Fitting a nanobody to a TF-B3 domain

A binder at this site had to cover greasy side chains while accommodating the charges and backbone groups scattered among them, since burying a polar group without a partner is costly. The site spanned strands, loops and part of a helix on a TF-B3 domain-containing protein from Malvoideae.

Target sequence: MHMQSSESEPVMKELFSKILTATDVRVRFSFPTATMREHFKLLEGSQSLDFQVRDKYSKVWTFRLYTRKNDGHPKPVLTKGWLDFVKRMGLKVGDKVIFVVHGNHNDHLGILVKRNIKLLGSEHWADL

Starting nanobody: EVQLVESGGGVVQPGRSLRLSCAASGFLIRFNGMHWVRQAPGKGLEWIGNIRVLGSTNYNPSLKSLVTISRDDSTNTLYLQMNSLRAEDTAIYYCAKSDPYSRNLGSPDGIAYWGKGTLVTVSS

Modelled complex:
């Protein structure tokens, strides 16, 4: 069956990427404020939002996005689920985390993780 | 618990417009593929369209000019705007959710949860 859409939609779209800091690995993930405002708007009256992502092994992770109010400027973080993900994936400071949307018929959020390696004088991001 | 509750159905005259609502609970609609589907009396299910995670929409080509799907992420509500209604648009209209985060992906484009539906009758 030939599946065709009249809309130009990428198969995978990056929402953001981030190089992990010590705080990201040990305490909580600092979430980009711009991404929260554009794609992760909280329900009215809420300070948190639980959401799911799928990793490259098709495992589903549930994270809690929580925002602290600080002089009217949100400071969004991932709390629930994040440190378990760090532990399970063996993430370290300097690893890259990429949040994506897989844009086929059943859209879903995904998470990719990569590690910088040096091979023959060149740097490469290897999938974890 | 996943729940989908449609509302806004009723009797309307041909040529009029109608907006249906679907209140969702137990999950966030912005992170799931959401669909509208209808079933006319004595007929099979007809897919109307969907709205994707990033907000783009896809429509049944036969209905594309007559319908618009939208959502309000702050109230977790899905909408179907229908214009220029005809007698053949008489149907039960269902809000539906796919399950892209299920560990069992045996039906990757399958609809996993359905509302009870809301009846639209287009009649003079």
């Amino acid at each position: 069956m030939h599946m065709q859409s009249s809309e130009s939609e990428p198969v995978m779209k990056e929402l953001f990427s981030k190089i992990l800091t010590a705080t990201d690995v040990r305490v909580r993930f600092s979430f980009p404020t711009a991404t929260m405002r554009e794609h992760f708007k909280l329900l009215e009256g809420s300070q948190s939002l639980d959401f799911q992502v799928r990793d490259k092994y098709s495992k589903v992770w549930t994270f809690r996005l929580y925002t602290r109010k600080n002089d009217g400027h949100p400071k969004p973080v991932l709390t629930k689920g994040w440190l378990d993900f760090v532990k399970r994936m063996g993430l370290k400071v300097g690893d890259k985390v990429i949040f994506v949307v897989h844009g086929n018929h059943n859209d879903h959020l995904g998470i990719l993780v990569k590690r910088n390696i040096k091979l023959l004088g060149s740097e490469h991001w290897a999938d974890l | 618990e996943v729940q989908l509750v449609e509302s806004g159905g009723g009797v309307v005259q041909p040529g009029r417009s109608l907006r249906l609502s679907c209140a969702a609970s137990g999950f966030l609609i912005r992170f799931n593929g959401m669909h509208w589907v209808r079933q006319a009396p004595g007929k099979g299910l007809e897919w109307i369209g969907n709205i994707r995670v990033l907000g783009s929409t896809n429509y049944n080509p036969s209905l594309k000019s007559l319908v618009t799907i939208s959502r309000d992420d702050s109230t977790n509500t899905l909408y179907l705007q229908m214009n220029s209604l005809r007698a053949e648009d008489t149907a039960i209209y269902y809000c539906a959710k796919s399950d892209p985060y299920s560990r069992n992906l045996g039906s990757p484009d399958g609809i996993a949860y359905w509302g009870k539906g809301t009846l639209v009758t287009v009649s003079s």

Structures and the effects of mutations were all computed predictions, not measurements. Each chain is numbered sequentially, without an antibody numbering scheme, and every mutation was in the nanobody.

The first step, S102G in CDR3, was predicted to impair binding. Serine had made a backbone hydrogen bond to target R54, and with glycine the complex could not be modelled reliably. Glycine has the same backbone groups, so added loop flexibility may have been the cause. The starting design was retained.

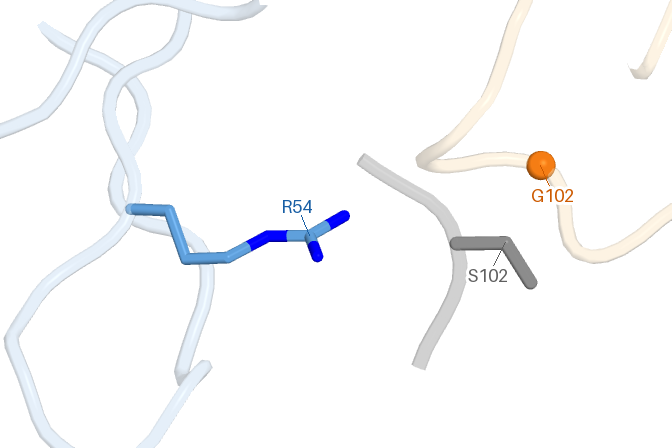
S102G near target R54, with the old side chain gray, the new one orange and target residues blue. Only one of the repeated predictions is pictured each time, with dashes for its possible hydrogen bonds; the text goes by what most predictions agree on, which may be fewer bonds.

F31I in CDR1 was predicted to improve binding greatly. Phenylalanine had rested against target F40 and L109, and isoleucine kept both while adding target H39. The nanobody shifted, bringing its L28 against target F40 and its Y101 against target R54, though its S102 lost the backbone bond. The smaller, branched side chain may have let the surfaces settle together. This became the best design so far.

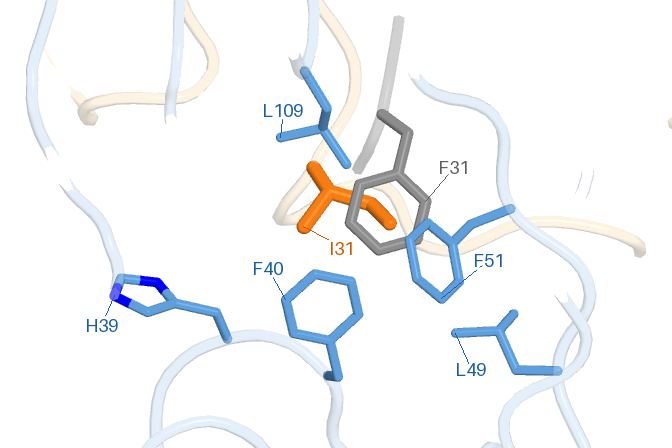
F31I with target H39, F40, L49, F51 and L109.

On that background, Y101I in CDR3 sharply impaired predicted binding. Tyrosine had lain against target Q52, V53, R54, V60 and H108, hydrogen bonding to the backbone of target Q52 and L109. Of these partners, isoleucine kept only V60, and the pose moved. It lacks both the broad ring and the hydroxyl, and new contacts elsewhere apparently could not compensate. Tyrosine stayed.

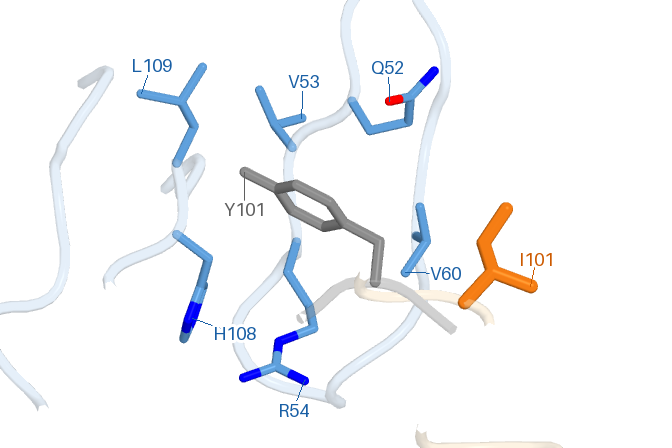
Y101I with target Q52, V53, R54, V60, H108 and L109.

The next step, V53W in CDR2, was predicted to impair binding and was dropped. Tryptophan preserved valine's contacts with target V101 and D107 and also reached target L15, H39, F40 and L109. However, nanobody R30 lost its hydrogen bond to target H39, and nanobody I31 lost target L109. The bulky indole seemed to gain contacts at its neighbours' expense.

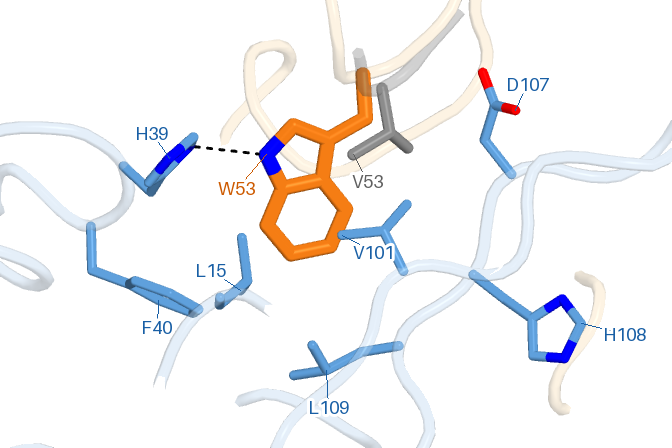
V53W with target L15, H39, F40, V101, D107 and L109.

With L54G in CDR2, predicted binding was severely impaired. Leucine had packed against target K13 and V101, whereas the glycine variant had no dependable placement. Leucine probably suited both the valine and the hydrocarbon stem of the lysine, and it was kept.

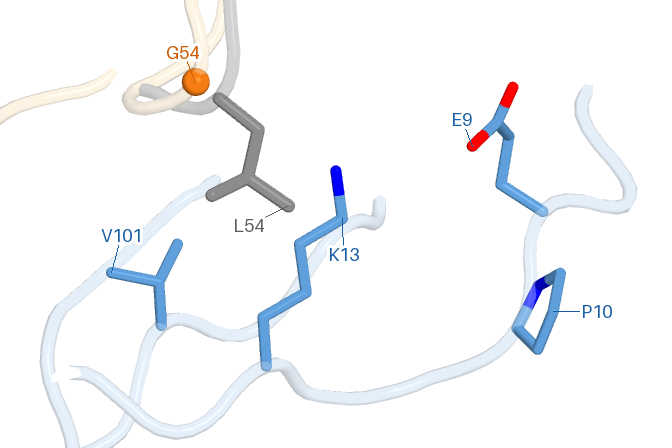
L54G with target E9, P10, K13 and V101.

D99T in CDR3 was also predicted to impair binding greatly. Aspartate had only grazed target Q52, while threonine made a backbone hydrogen bond to target H108. The nanobody moved and gained other contacts, but its V53 lost the backbone bond to target D107 and its Y101 lost the bond to target Q52. Aspartate, which remained, may have helped shape the loop.

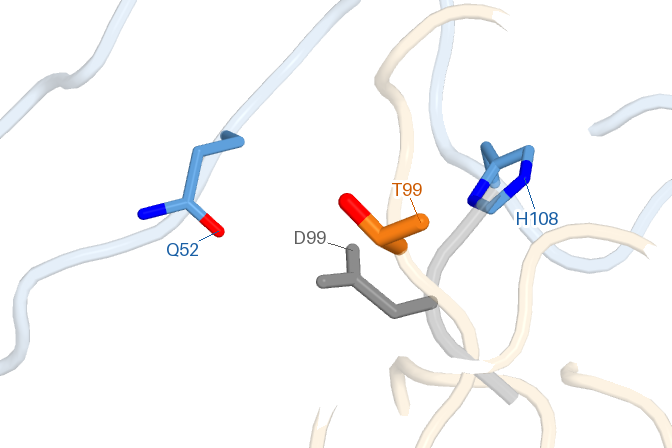
D99T with target Q52 and H108.

In CDR1, L28P strongly impaired predicted binding and was discarded. Leucine had covered a hydrophobic cluster of target F40, L43 and L49, of which proline touched only L49. Proline's short ring probably lacked the reach, and may also have constrained the backbone.

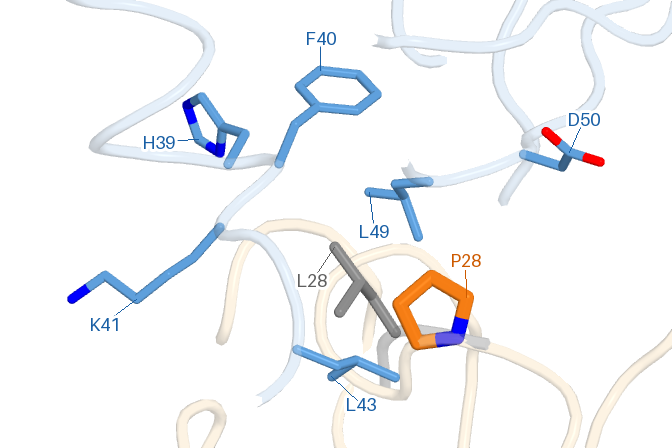
L28P with target H39, F40, K41, L43 and L49.

L28Y, at the same position, was predicted to impair binding heavily as well. In place of leucine's three hydrophobic contacts, no trustworthy arrangement emerged. Together with proline, this suggested a cluster suited to a medium-sized, flexible aliphatic side chain, and leucine stayed.

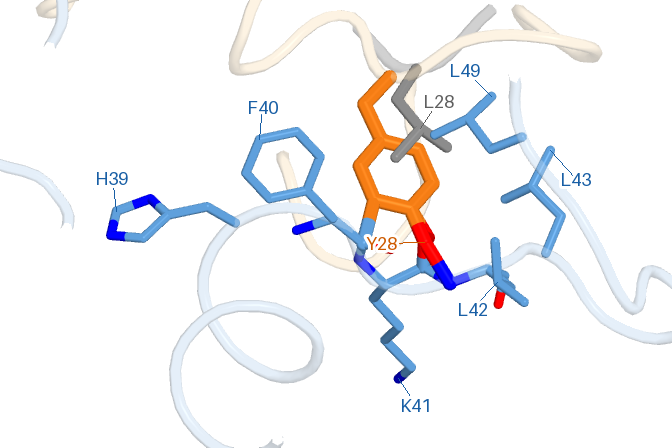
L28Y with target F40, K41, L42, L43 and L49.

Y101S in CDR3 was predicted to impair binding and was not kept. Serine merely brushed target R54 and V60, giving up tyrosine's packing and hydrogen bonds, presumably because it was too short. In the shifted pose, nanobody S102 regained its backbone bond to target R54, which may partly explain why serine cost less than isoleucine.

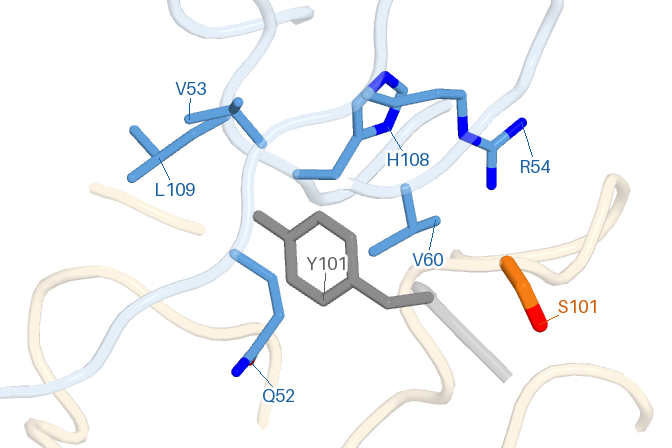
Y101S with target Q52, V53, R54, V60, H108 and L109.

Predicted binding was greatly impaired by G55R in CDR2. Glycine had scarcely touched target E9, and arginine found no lasting partner despite that nearby negative charge. The contacts did not explain the loss, although the loop may have needed glycine's backbone freedom. Glycine was retained.

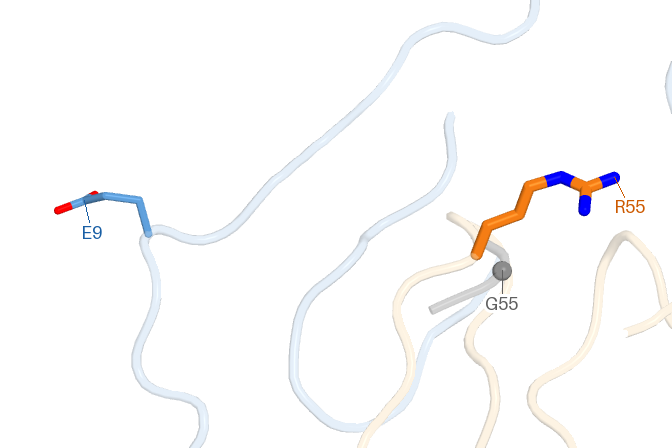
G55R with target E9.

R30Y in CDR1 was predicted to impair binding severely. Arginine had hydrogen bonded to the backbone of target E38 and had both bonded to and leaned on target H39. With tyrosine, the nanobody's placement became uncertain. A rigid ring probably could not replace a long, flexible hydrogen bond donor at this helix, and arginine stayed.

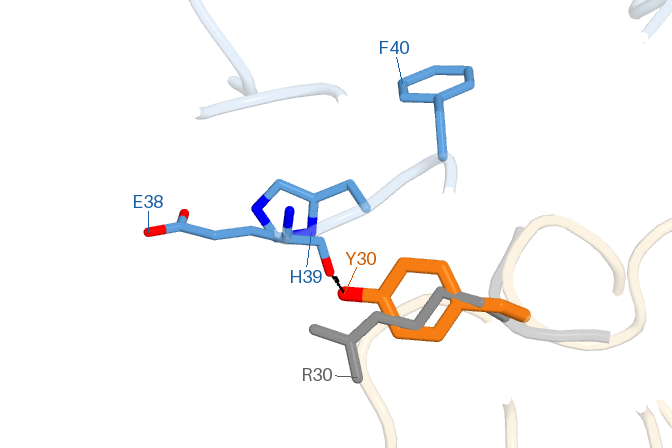
R30Y with target E38, H39 and F40.

G33V, also in CDR1, was predicted to improve binding. Glycine had made no consistent contact, whereas valine packed against target D107. Valine cannot pair with a charge, so the gain probably came from filling space or steadying the loop. The best design so far now carried F31I and G33V.

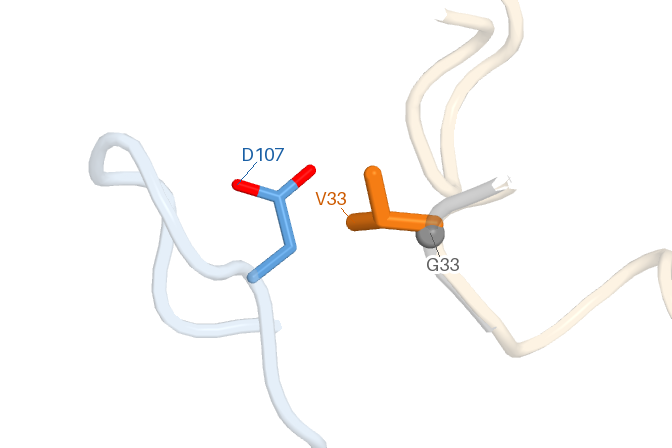
G33V with target D107.

Against this design, Y101M in CDR3 impaired predicted binding and was set aside. Methionine retained only target V60 from tyrosine's many partners. As the pose changed, nanobody R52 also lost its salt bridge to target D107. Hydrophobic length alone seemed a poor substitute for a ring bearing a hydroxyl.

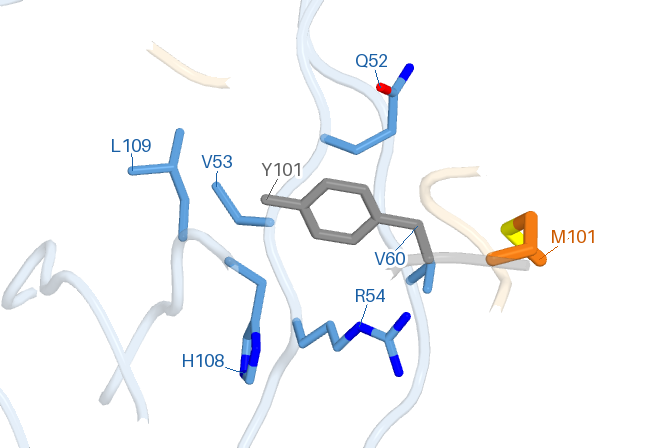
Y101M with target Q52, V53, R54, V60, H108 and L109.

L54S in CDR2 was predicted to impair binding. Serine exchanged leucine's packing against target K13 and V101 for a hydrogen bond to target E9. As with glycine, losing nonpolar surface appeared costly, and leucine again remained.

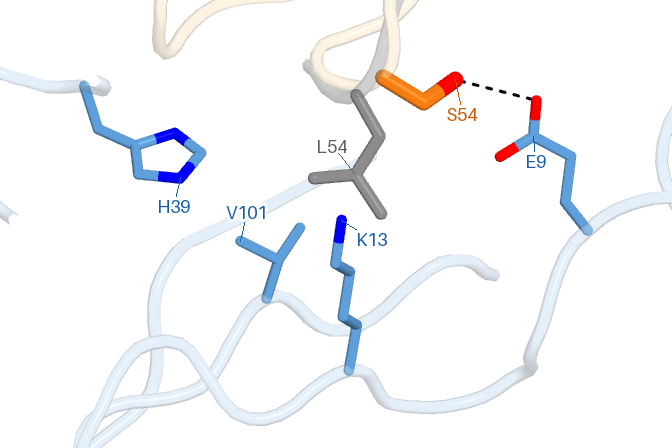
L54S with target E9, K13, H39 and V101.

V53I in CDR2 was predicted to improve binding and was carried forward. Isoleucine kept valine's packing against target V101 and D107 and the backbone bond to the latter, and it added target H108 as the pose adjusted. One extra carbon apparently fitted where tryptophan had been too much.

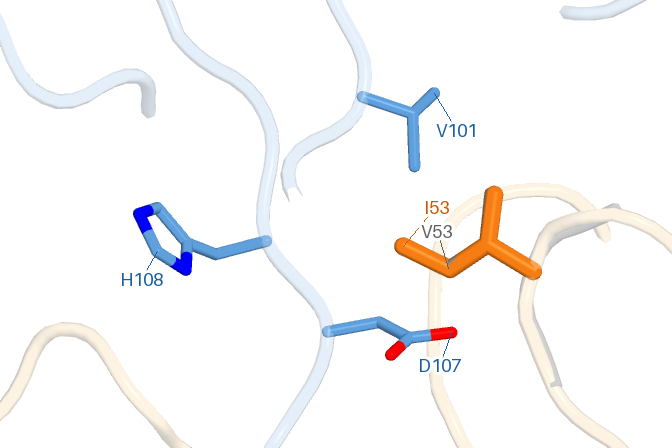
V53I with target V101, D107 and H108.

The best design overall combined F31I, G33V and V53I, and its predicted binding was far better than that of the starting nanobody.

Final nanobody: EVQLVESGGGVVQPGRSLRLSCAASGFLIRINVMHWVRQAPGKGLEWIGNIRILGSTNYNPSLKSLVTISRDDSTNTLYLQMNSLRAEDTAIYYCAKSDPYSRNLGSPDGIAYWGKGTLVTVSS

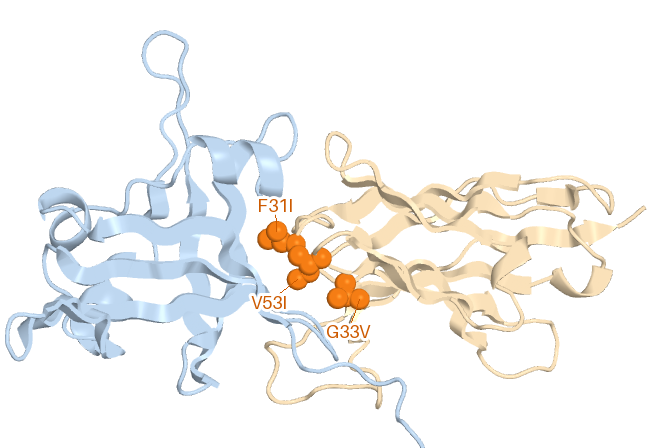
The whole final complex, with the target pale blue, the nanobody pale orange and side chains that differ from the start as orange spheres.

The predictions favored moderately sized aliphatic side chains across CDR1 and CDR2. Nanobody L28 suited target F40, L43 and L49, and nanobody I31 suited target F40 and L109. Nanobody V33 and I53 both met target D107, while nanobody L54 covered target K13 and V101. They also favored arginine at nanobody position 30 for the target helix, and tyrosine at position 101 for broad packing with hydrogen bonds to the target backbone. Nanobody R52 formed a salt bridge with target D107, though it was never varied.

The predictions disfavored large aromatics at nanobody positions 28, 30, 31 and 53, proline at 28, and very small residues at 54. They also argued for leaving nanobody G55, D99 and S102 alone, since the replacement tried at each was costly even though these residues touched the target little.